# Fitting a Nanobody to the Mixed Surface of a MoaD/ThiS Family Protein

A greasy patch is easy to cover and a charged patch is easy to pair, but a surface that alternates between the two asks for both at once. That is the problem posed by this target, a MoaD/ThiS family protein from a Deltaproteobacteria bacterium. The binder is a nanobody, a single antibody domain that reaches its target mainly through three loops, CDR1, CDR2 and CDR3.

Target sequence: MKVLVNFGGLPILFRTLKRKEFEFEFCGCTVRELIDELVSQYGEPFKKAVLDNEGDVDVEIRILHNDTYLMEDRMGTSLEEGDFLAFRGACLG

Starting nanobody: QVQLQESGGGLVQAGGSLRLSCAASGNTDSLLRLGWYRQAPGKEREFVAAININGNTHYADSVKGRFTISRDNAKNTVYLQMNSLKPEDTAVYYCASGGGDYWGQGTQVTVSS

Modelled complex:
């Protein structure tokens, strides 16, 4: 599956990714599976910037799915081909 | 580093049509998603439509079938064709990049009955 990903308010992560927004291909159909592949490709810098100690996206990081905030069971959210996922940290401005 | 400039707003009768444009300039290579939001007086800003660089589109339910977003990648410009306009479409329309990193200044759309 291929999705468009966006990362903002995460300046340390930007040093690793070099881009705020890019297409990303992974095997799966959920936010969890997307995150697992991002961790696999970007390693510890991604984990430290984005994940909590349980391996979930940190509660302080907002997730937009097709421009709507995810509120419940964020990691289990189903994705479709061509979806947009934005991960927005607290460091805005 | 990136500037978004809306145009095409104005006054239109209910049932009419209007076409908005959003021209992107500056360091645009990273603008893979552009879209439109709107804010009516006394209401929260709401999503309208967005388009990815590969042509994938997403629409708010309230505009599906009436609004069409399109993109000219050579011109770094996105268009919003608004048909069958209703008074509730009256708002300031903003162009924005994916995730909300860049915003235009907005263009007023007023639909009179």
């Amino acid at each position: 599956m291929k999705v468009l990903v966006n990362f903002g308010g995460l300046p340390i992560l930007f040093r690793t990714l070099k881009r705020k927004e890019f297409e990303f291909e992974f095997c799966g159909c959920t936010v969890r599976e997307l995150i697992d592949e991002l961790v696999s490709q970007y390693g510890e810098p991604f984990k430290k910037a984005v994940l909590d100690n349980e391996g979930d996206v940190d509660v302080e990081i907002r997730i937009l799915h097709n421009d709507t905030y995810l509120m419940e069971d964020r990691m289990g959210t189903s994705l479709e081909e061509g979806d947009f996922l934005a991960f927005r940290g607290a460091c805005l401005g | 580093q990136v500037q978004l400039q809306e145009s095409g707003g104005g006054l239109v009768q209910a049932g009419g049509s209007l076409r908005l444009s959003c021209a992107a300039s500056g360091n645009t290579d990273s603008l893979l998603r552009l879209g439109w939001y709107r804010q009516a007086p006394g209401k929260e800003r709401e999503f309208v439509a967005a388009i990815n660089i590969n042509g994938n589109t997403h629409y708010a339910d309230s505009v599906k079938g009436r609004f069409t977003i399109s993109r000219d990648n050579a011109k770094n410009t996105v268009y919003l064709q608004m048909n069958s306009l209703k008074p509730e479409d009256t708002a300031v329309y903003y162009c924005a990049s994916g995730g909300g990193d860049y915003w235009g200044q907005g263009t007023q759309v007023t639909v009179s009955s």

Numbering simply counts along each chain, not by an antibody scheme. On the target, strands present the nonpolar residues Val3, Leu4, Phe22, Leu64, Phe84 and Ala86. Threaded among and around them are positive Lys2, Lys20 and Arg88, and negative Glu21, Glu23 and Asp67. A binder has to cover the first group without stranding the second.

Every structure and every effect on binding described here comes from a prediction model, not a laboratory experiment. Each round changes the working design, which is replaced only when a variant is predicted to be better.

## CDR1 and its neighbors

Round 1 asks about charge in CDR1. Binder Arg33 sits in the middle of the interface; what happens with Arg33Leu, which keeps some bulk but drops the charge?

Result: the variant scores far below the working design, which stays as it is. Arg33 had formed a salt bridge with the target's Asp67, rested against Leu4 and Phe84, and made a backbone hydrogen bond to Glu21. The model finds no dependable placement for Leu33. A likely reason is that leucine leaves Asp67 without its charged partner.

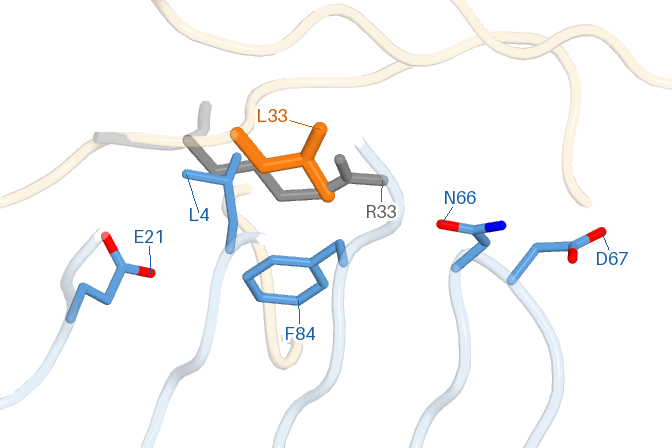
Arg33Leu in close-up, with the old side chain gray, the new one orange and target residues Leu4, Glu21, Asn66, Asp67 and Phe84 blue. Only one of the repeated predictions is pictured each time, with dashes for its possible hydrogen bonds; the description keeps to bonds found in a majority of the models.

Round 2 pairs two mutations, Leu32Asn in CDR1 and Asn54Trp in CDR2. One makes a nonpolar position polar; the other does the reverse, with a large aromatic ring. Does the trade pay?

Result: the modelled interface improves, and both mutations are carried forward. Asn32 keeps its contacts with the target's Leu4 and Glu21 and adds a side-chain hydrogen bond to Glu21, but loses Phe22. At position 54, a single hydrogen bond to Glu23 gives way to broad contact with Lys2, Val3, Leu4, Glu23 and Gly82. The wide, nonpolar face of tryptophan plausibly suits that stretch, though this round cannot divide the credit.

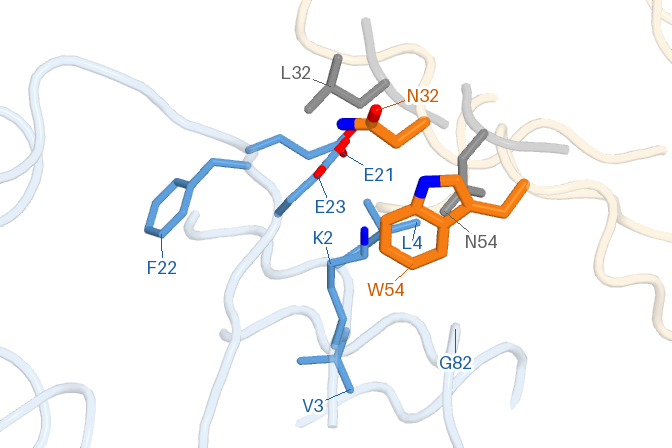
Leu32Asn/Asn54Trp beside target residues Lys2, Val3, Leu4, Glu21, Phe22, Glu23 and Gly82.

Round 3 moves to the rim with Asp29Tyr/Ser30Asn in CDR1 and Tyr102Arg in CDR3. All three positions graze the target near Lys20 and Glu21. Can new side chains make more of that edge?

Result: the variant is predicted to bind much more weakly, and the working design stands. None of the three new residues settles into a reliable position, so the contacts explain little. One possible contributor is Arg102, which brings positive charge toward the target's Lys20.

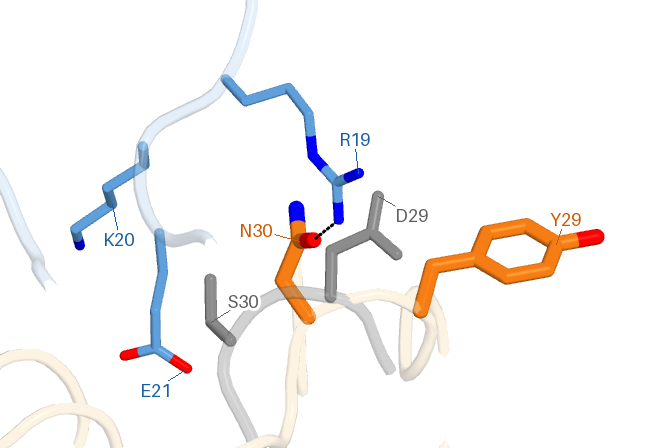
Asp29Tyr and Ser30Asn near target residues Arg19, Lys20 and Glu21.

## Into the glycine-rich CDR3

Round 4 combines Asn32Leu, which restores the original CDR1 residue, with His58Asn in CDR2 and Gly98Ser in CDR3. Is this mixture of one nonpolar and two small polar residues an advance?

Result: it scores above the working design and replaces it. Leu32 regains the target's Phe22 while keeping Leu4 and its backbone hydrogen bond to Glu21; the side-chain hydrogen bond to Glu21 goes. Asn58 touches Asn66 and Asp67 only lightly, where His58 had lain against Asn66. Ser98 makes firmer contact with Phe84 than Gly98 did. Leucine's nonpolar side chain fits Phe22 better than asparagine's would, but the gain belongs to the three mutations together.

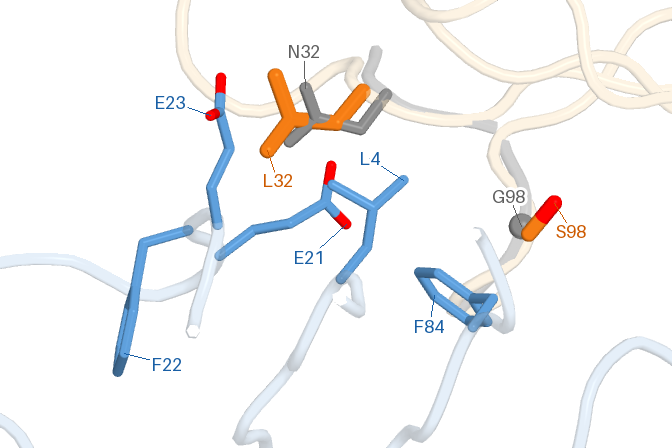
Asn32Leu and Gly98Ser beside target residues Leu4, Glu21, Phe22, Glu23 and Phe84.

Round 5 rebuilds much of CDR3 with Ser98Met/Gly99Ala/Asp101Trp. Would a larger, more nonpolar loop cover the target better?

Result: the modelled interface deteriorates badly, so the mutations are dropped. Met98 shifts to the target's Lys20 and Glu21, Ala99 meets Phe84, and Trp101 reaches Gly8. In exchange, Asp101's salt bridges with Lys20 and Arg88 vanish, as do the Leu32 backbone hydrogen bond to Glu21 and Ile53's contact with Glu23. Losing the negative charge opposite two positive residues is a plausible cost, though the three changes are not separated.

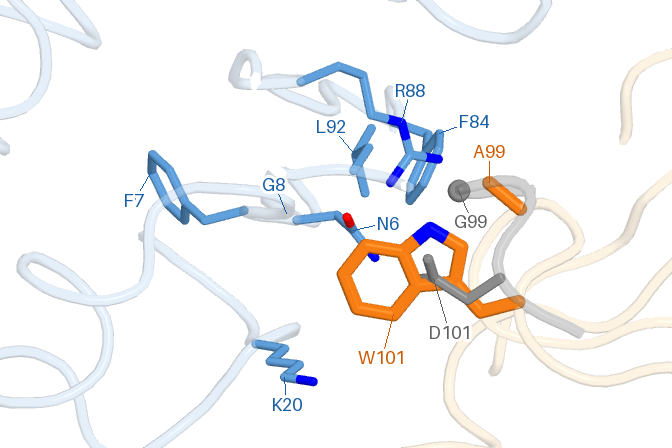
Gly99Ala and Asp101Trp among target residues Asn6, Phe7, Gly8, Lys20, Phe84, Arg88 and Leu92.

Round 6 tries Asn56Gly in CDR2 with Ser98Leu and Asp101Thr in CDR3. Here the mutations trim one loop and make the other less charged. Can the interface absorb that?

Result: this variant falls far below the working design and is set aside. Asn56 had only light contact with the target's Glu81 and Gly82, whereas Ser98 met Phe84 and Asp101 paired with Lys20 and Arg88. No replacement is placed with confidence. Threonine carries no charge to answer Lys20 and Arg88, which may be part of the trouble.

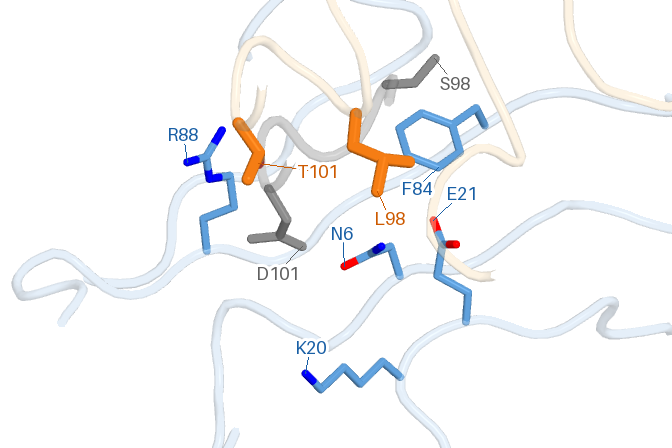
Ser98Leu and Asp101Thr near target residues Asn6, Lys20, Glu21, Phe84 and Arg88.

## CDR2 and the center of the site

Round 7 isolates one residue: Trp54Asn puts the starting side chain back in CDR2. How much does the tryptophan matter by itself?

Result: the mutant is predicted to bind far more weakly, and Trp54 stays. Asn54 recovers its hydrogen bond to the target's Glu23, but contact with Lys2, Val3, Leu4 and Gly82 is gone, and neighboring Ile53 also loses Glu23. The simplest inference is that one polar contact does not make up for the tryptophan's large nonpolar surface.

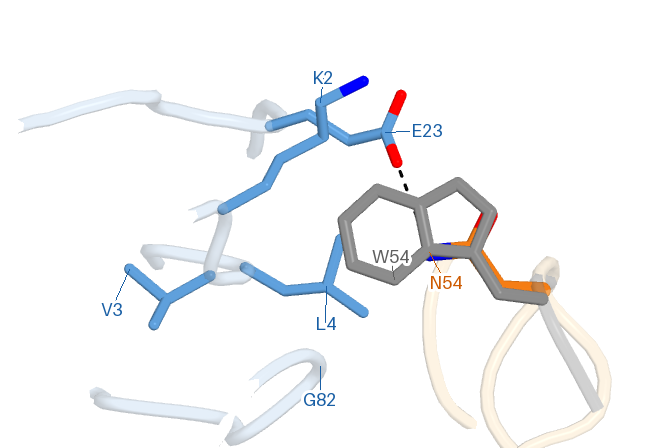
Trp54Asn over target residues Lys2, Val3, Leu4, Glu23 and Gly82.

Round 8 joins Asn58Gln in CDR2 to Gly99Trp in CDR3. If a tryptophan can serve in one loop, can another serve in the next?

Result: the variant scores far below the working design, which is kept. Both new residues do find contacts: Gln58 with the target's Asn66, and Trp99 with Leu64, Tyr69 and Arg88. However, the Arg33 salt bridge with Asp67 disappears, along with Ile53's contact with Glu23. Perhaps the bulk at position 99 disturbs more than it adds, but Gln58 changes at the same time.

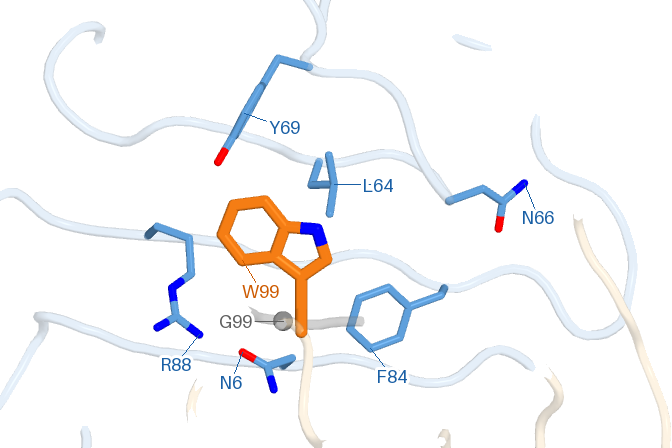
Gly99Trp beside target residues Asn6, Leu64, Asn66, Tyr69, Phe84 and Arg88.

Round 9 tests Leu31Tyr/Arg33Glu in CDR1 with Asn58Leu in CDR2. What if the central positive charge becomes negative while its surroundings change too?

Result: the modelled interface deteriorates sharply, and nothing is carried forward. Arg33 had held Asp67 in a salt bridge and touched Asn66 and Phe84, while Leu31 and Asn58 made only light contacts. The new residues have no trustworthy placement. Glu33 would set a negative charge near the target's negative Asp67, a reasonable suspect among the three.

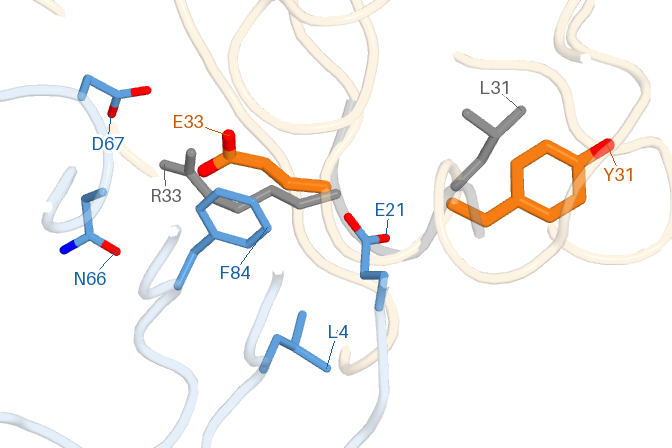
Leu31Tyr and Arg33Glu laid onto the earlier design's pose, with target residues Leu4, Glu21, Asn66, Asp67 and Phe84.

Round 10 makes two quiet changes in CDR2, Ala50Val and Ile53Leu. Both swap one nonpolar side chain for another. Is that conservative enough to be harmless?

Result: the pair is predicted to bind much more weakly, so the working design remains. Ala50 only brushed the target's Asp67, and Ile53 sat against Glu23; their replacements are not placed reliably. The contacts do not explain the size of the drop. Slight differences in side-chain shape may matter here, but which mutation is responsible stays open.

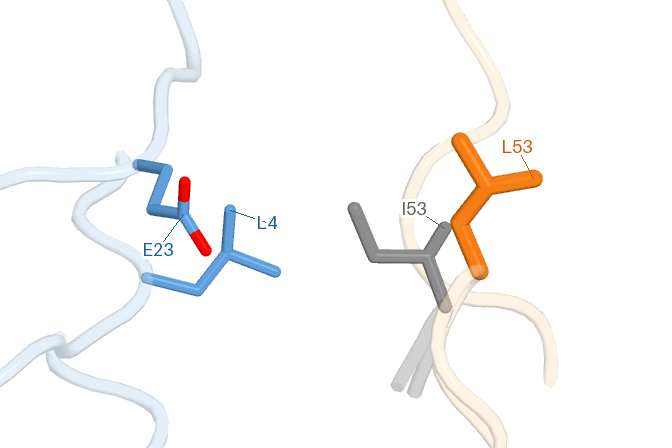
Ile53Leu near target residues Leu4 and Glu23.

## CDR1 and CDR3 revisited

Round 11 pairs Leu31Gln in CDR1 with Asp101Gly in CDR3. Can the design do without the acidic side chain if a polar one is added elsewhere?

Result: it scores far below the working design and is rejected. Neither new residue holds a steady contact with the target. Arg33 gains Leu4 but loses Asn66, Asn56 and Asn58 pick up contacts, and Leu32 gives up its backbone hydrogen bond to Glu21. Glycine has no side chain to pair with Lys20 or Arg88, which fits the decline without proving its cause.

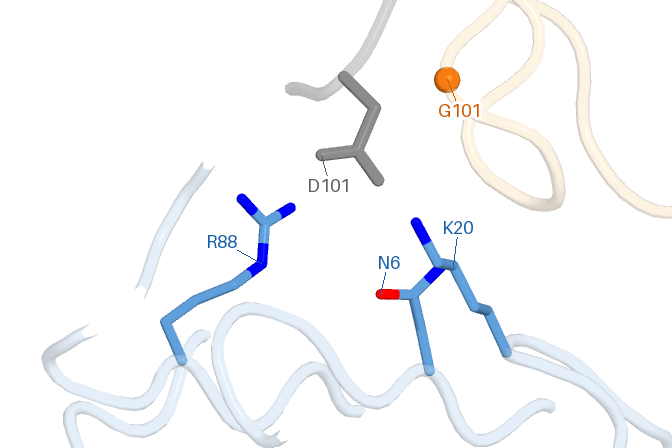
Asp101Gly facing target residues Asn6, Lys20 and Arg88.

Round 12 asks about position 98 alone, with Ser98Met in CDR3. Could a longer, nonpolar side chain make better use of the target's Phe84?

Result: the mutant is predicted to bind far more weakly, and Ser98 is retained. Serine had rested against Phe84, but the model gives methionine no settled position. Since nothing else changes, the penalty belongs to this swap; methionine's greater size is a likely reason.

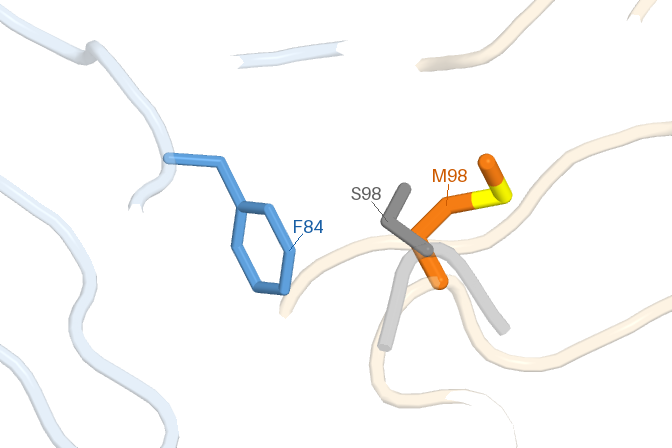
Ser98Met beside target residue Phe84.

Round 13 introduces three rings: Leu32His/Arg33His in CDR1 and Asn58Tyr in CDR2. Do aromatic side chains suit this side of the interface?

Result: the modelled interface deteriorates greatly, and the mutations are discarded. Leu32 had covered the target's Leu4, Glu21 and Phe22, and Arg33 had paired with Asp67. None of the replacements adopts a believable pose. Histidine is usually a weaker positive partner for an aspartate than arginine is, which may contribute.

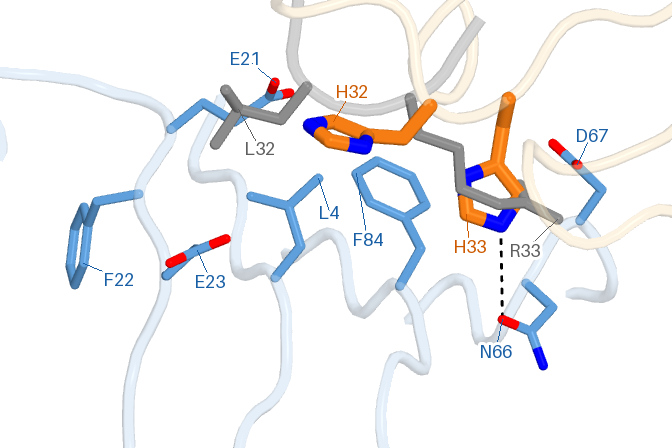
Leu32His and Arg33His near target residues Leu4, Glu21, Phe22, Glu23, Asn66, Asp67 and Phe84.

## Small side chains in the middle

Round 14 places a long, positive side chain in CDR3 with Gly99Lys. Does the space around this glycine welcome it?

Result: the variant falls far below the working design, and Gly99 stays. The glycine had offered a backbone hydrogen bond to the target's Arg88; Lys99 has no dependable placement. Positive charge close to Arg88 is a plausible problem, as is sheer length.

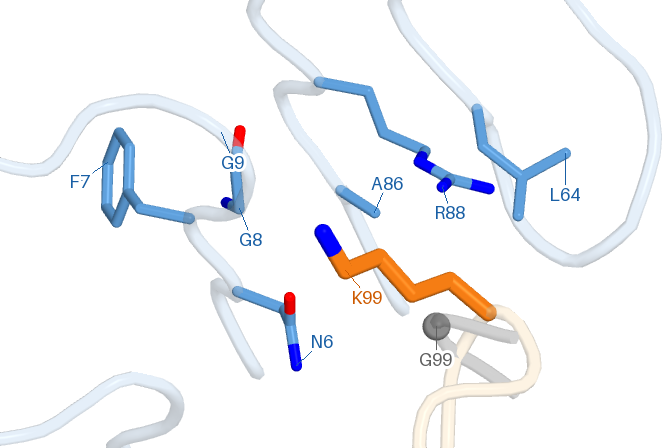
Gly99Lys with target residues Asn6, Phe7, Gly8, Gly9, Leu64, Ala86 and Arg88.

Round 15 stays at the same position with Gly99Ala, adding just one methyl group. Is that too little to notice, or already too much?

Result: the modelled interface improves, and Ala99 joins the working design. The backbone hydrogen bond to Arg88 is no longer seen, yet Ala99 lies lightly against the target's Asn6, Leu64, Phe84, Ala86 and Arg88. A small nonpolar group probably suits this partly nonpolar pocket of neighbors.

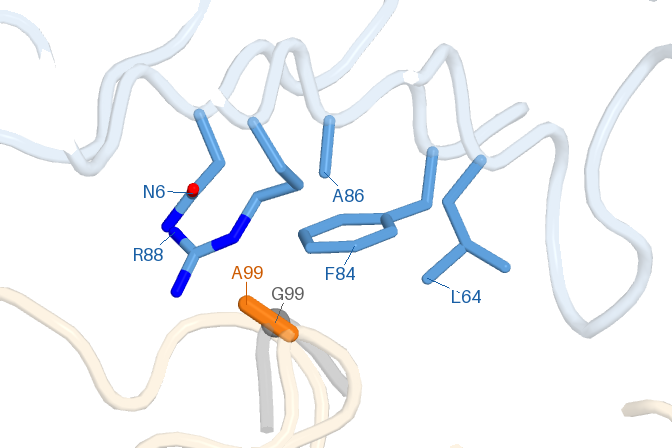
Gly99Ala among target residues Asn6, Leu64, Phe84, Ala86 and Arg88.

Round 16 returns two positions to their starting residues, with Trp54Asn in CDR2 and Ser98Gly in CDR3. With Ala99 now present, are the earlier replacements still needed?

Result: the double mutant is predicted to bind much more weakly, so neither mutation is kept. Asn54 retains only faint contact with the target's Glu23 and Gly82, and Gly98 touches Asn6, Glu21 and Phe84 lightly. Asn56 gains hydrogen bonds to the backbone of Glu81 and Gly82, but Arg33 loses its salt bridge with Asp67. Less nonpolar coverage by position 54 is a likely factor, in line with the single swap tested earlier.

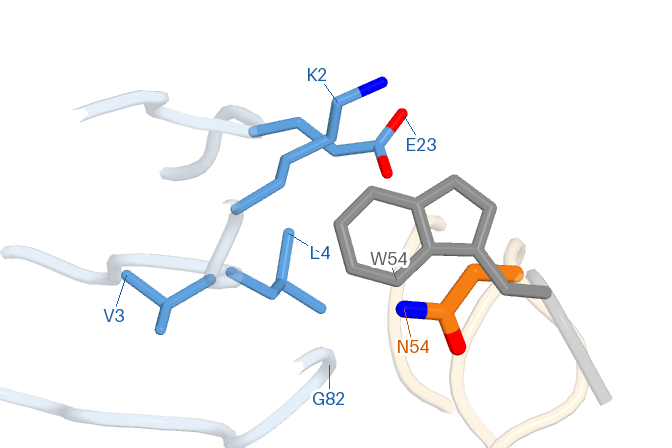
Trp54Asn over target residues Lys2, Val3, Leu4, Glu23 and Gly82.

The overall best is therefore the design from round 15. It differs from the start by Asn54Trp, His58Asn, Gly98Ser and Gly99Ala, and is predicted to bind far more tightly.

Final nanobody: QVQLQESGGGLVQAGGSLRLSCAASGNTDSLLRLGWYRQAPGKEREFVAAINIWGNTNYADSVKGRFTISRDNAKNTVYLQMNSLKPEDTAVYYCASSAGDYWGQGTQVTVSS

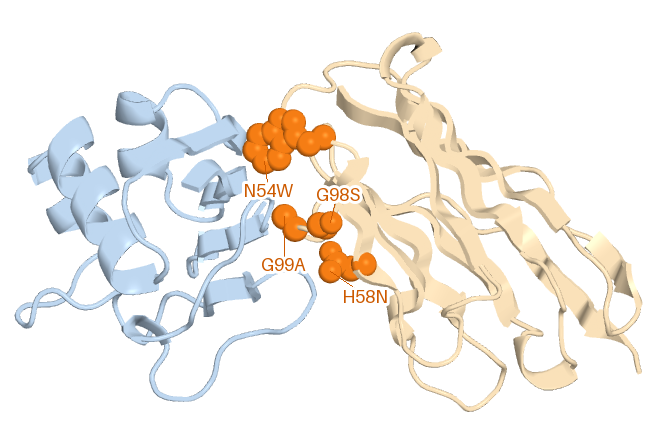
The whole final complex, with the target pale blue, the nanobody pale orange and the side chains that differ from the start shown as orange spheres.

## What this target wants from a binder

The predictions favor a broad aromatic residue at binder position 54, where Trp54 covers the target's Lys2, Val3, Leu4, Glu23 and Gly82. Going back to asparagine costs a great deal, even on its own.

They also favor arginine at position 33, facing Asp67. Leucine alone is much worse; glutamate and histidine also fail, though alongside other mutations. At position 101, an acidic residue suits the positive Arg88, and nearby Lys20. Tryptophan, threonine and glycine there all come with large losses, but never in isolation.

In the middle of CDR3, small is the safer choice. Position 99 does best with alanine, while lysine alone is heavily penalized and tryptophan fails in combination. At position 98, serine beside Phe84 is favored over methionine; leucine and a return to glycine fail only in company.

Some positions remain less certain. Leu32 covers Leu4 and Phe22, yet asparagine also appears in an improved combination. Asn58 arrives with other mutations, and its larger replacements are never tested alone. Ile53 and Ala50 are best left alone until each is tested separately.

The broad lesson is to match each patch in kind: a wide nonpolar surface over Val3 and Leu4, opposite charges at Asp67 and Arg88, and little bulk where CDR3 meets Phe84. New contacts are not enough if they cost the ones already holding the computed interface together.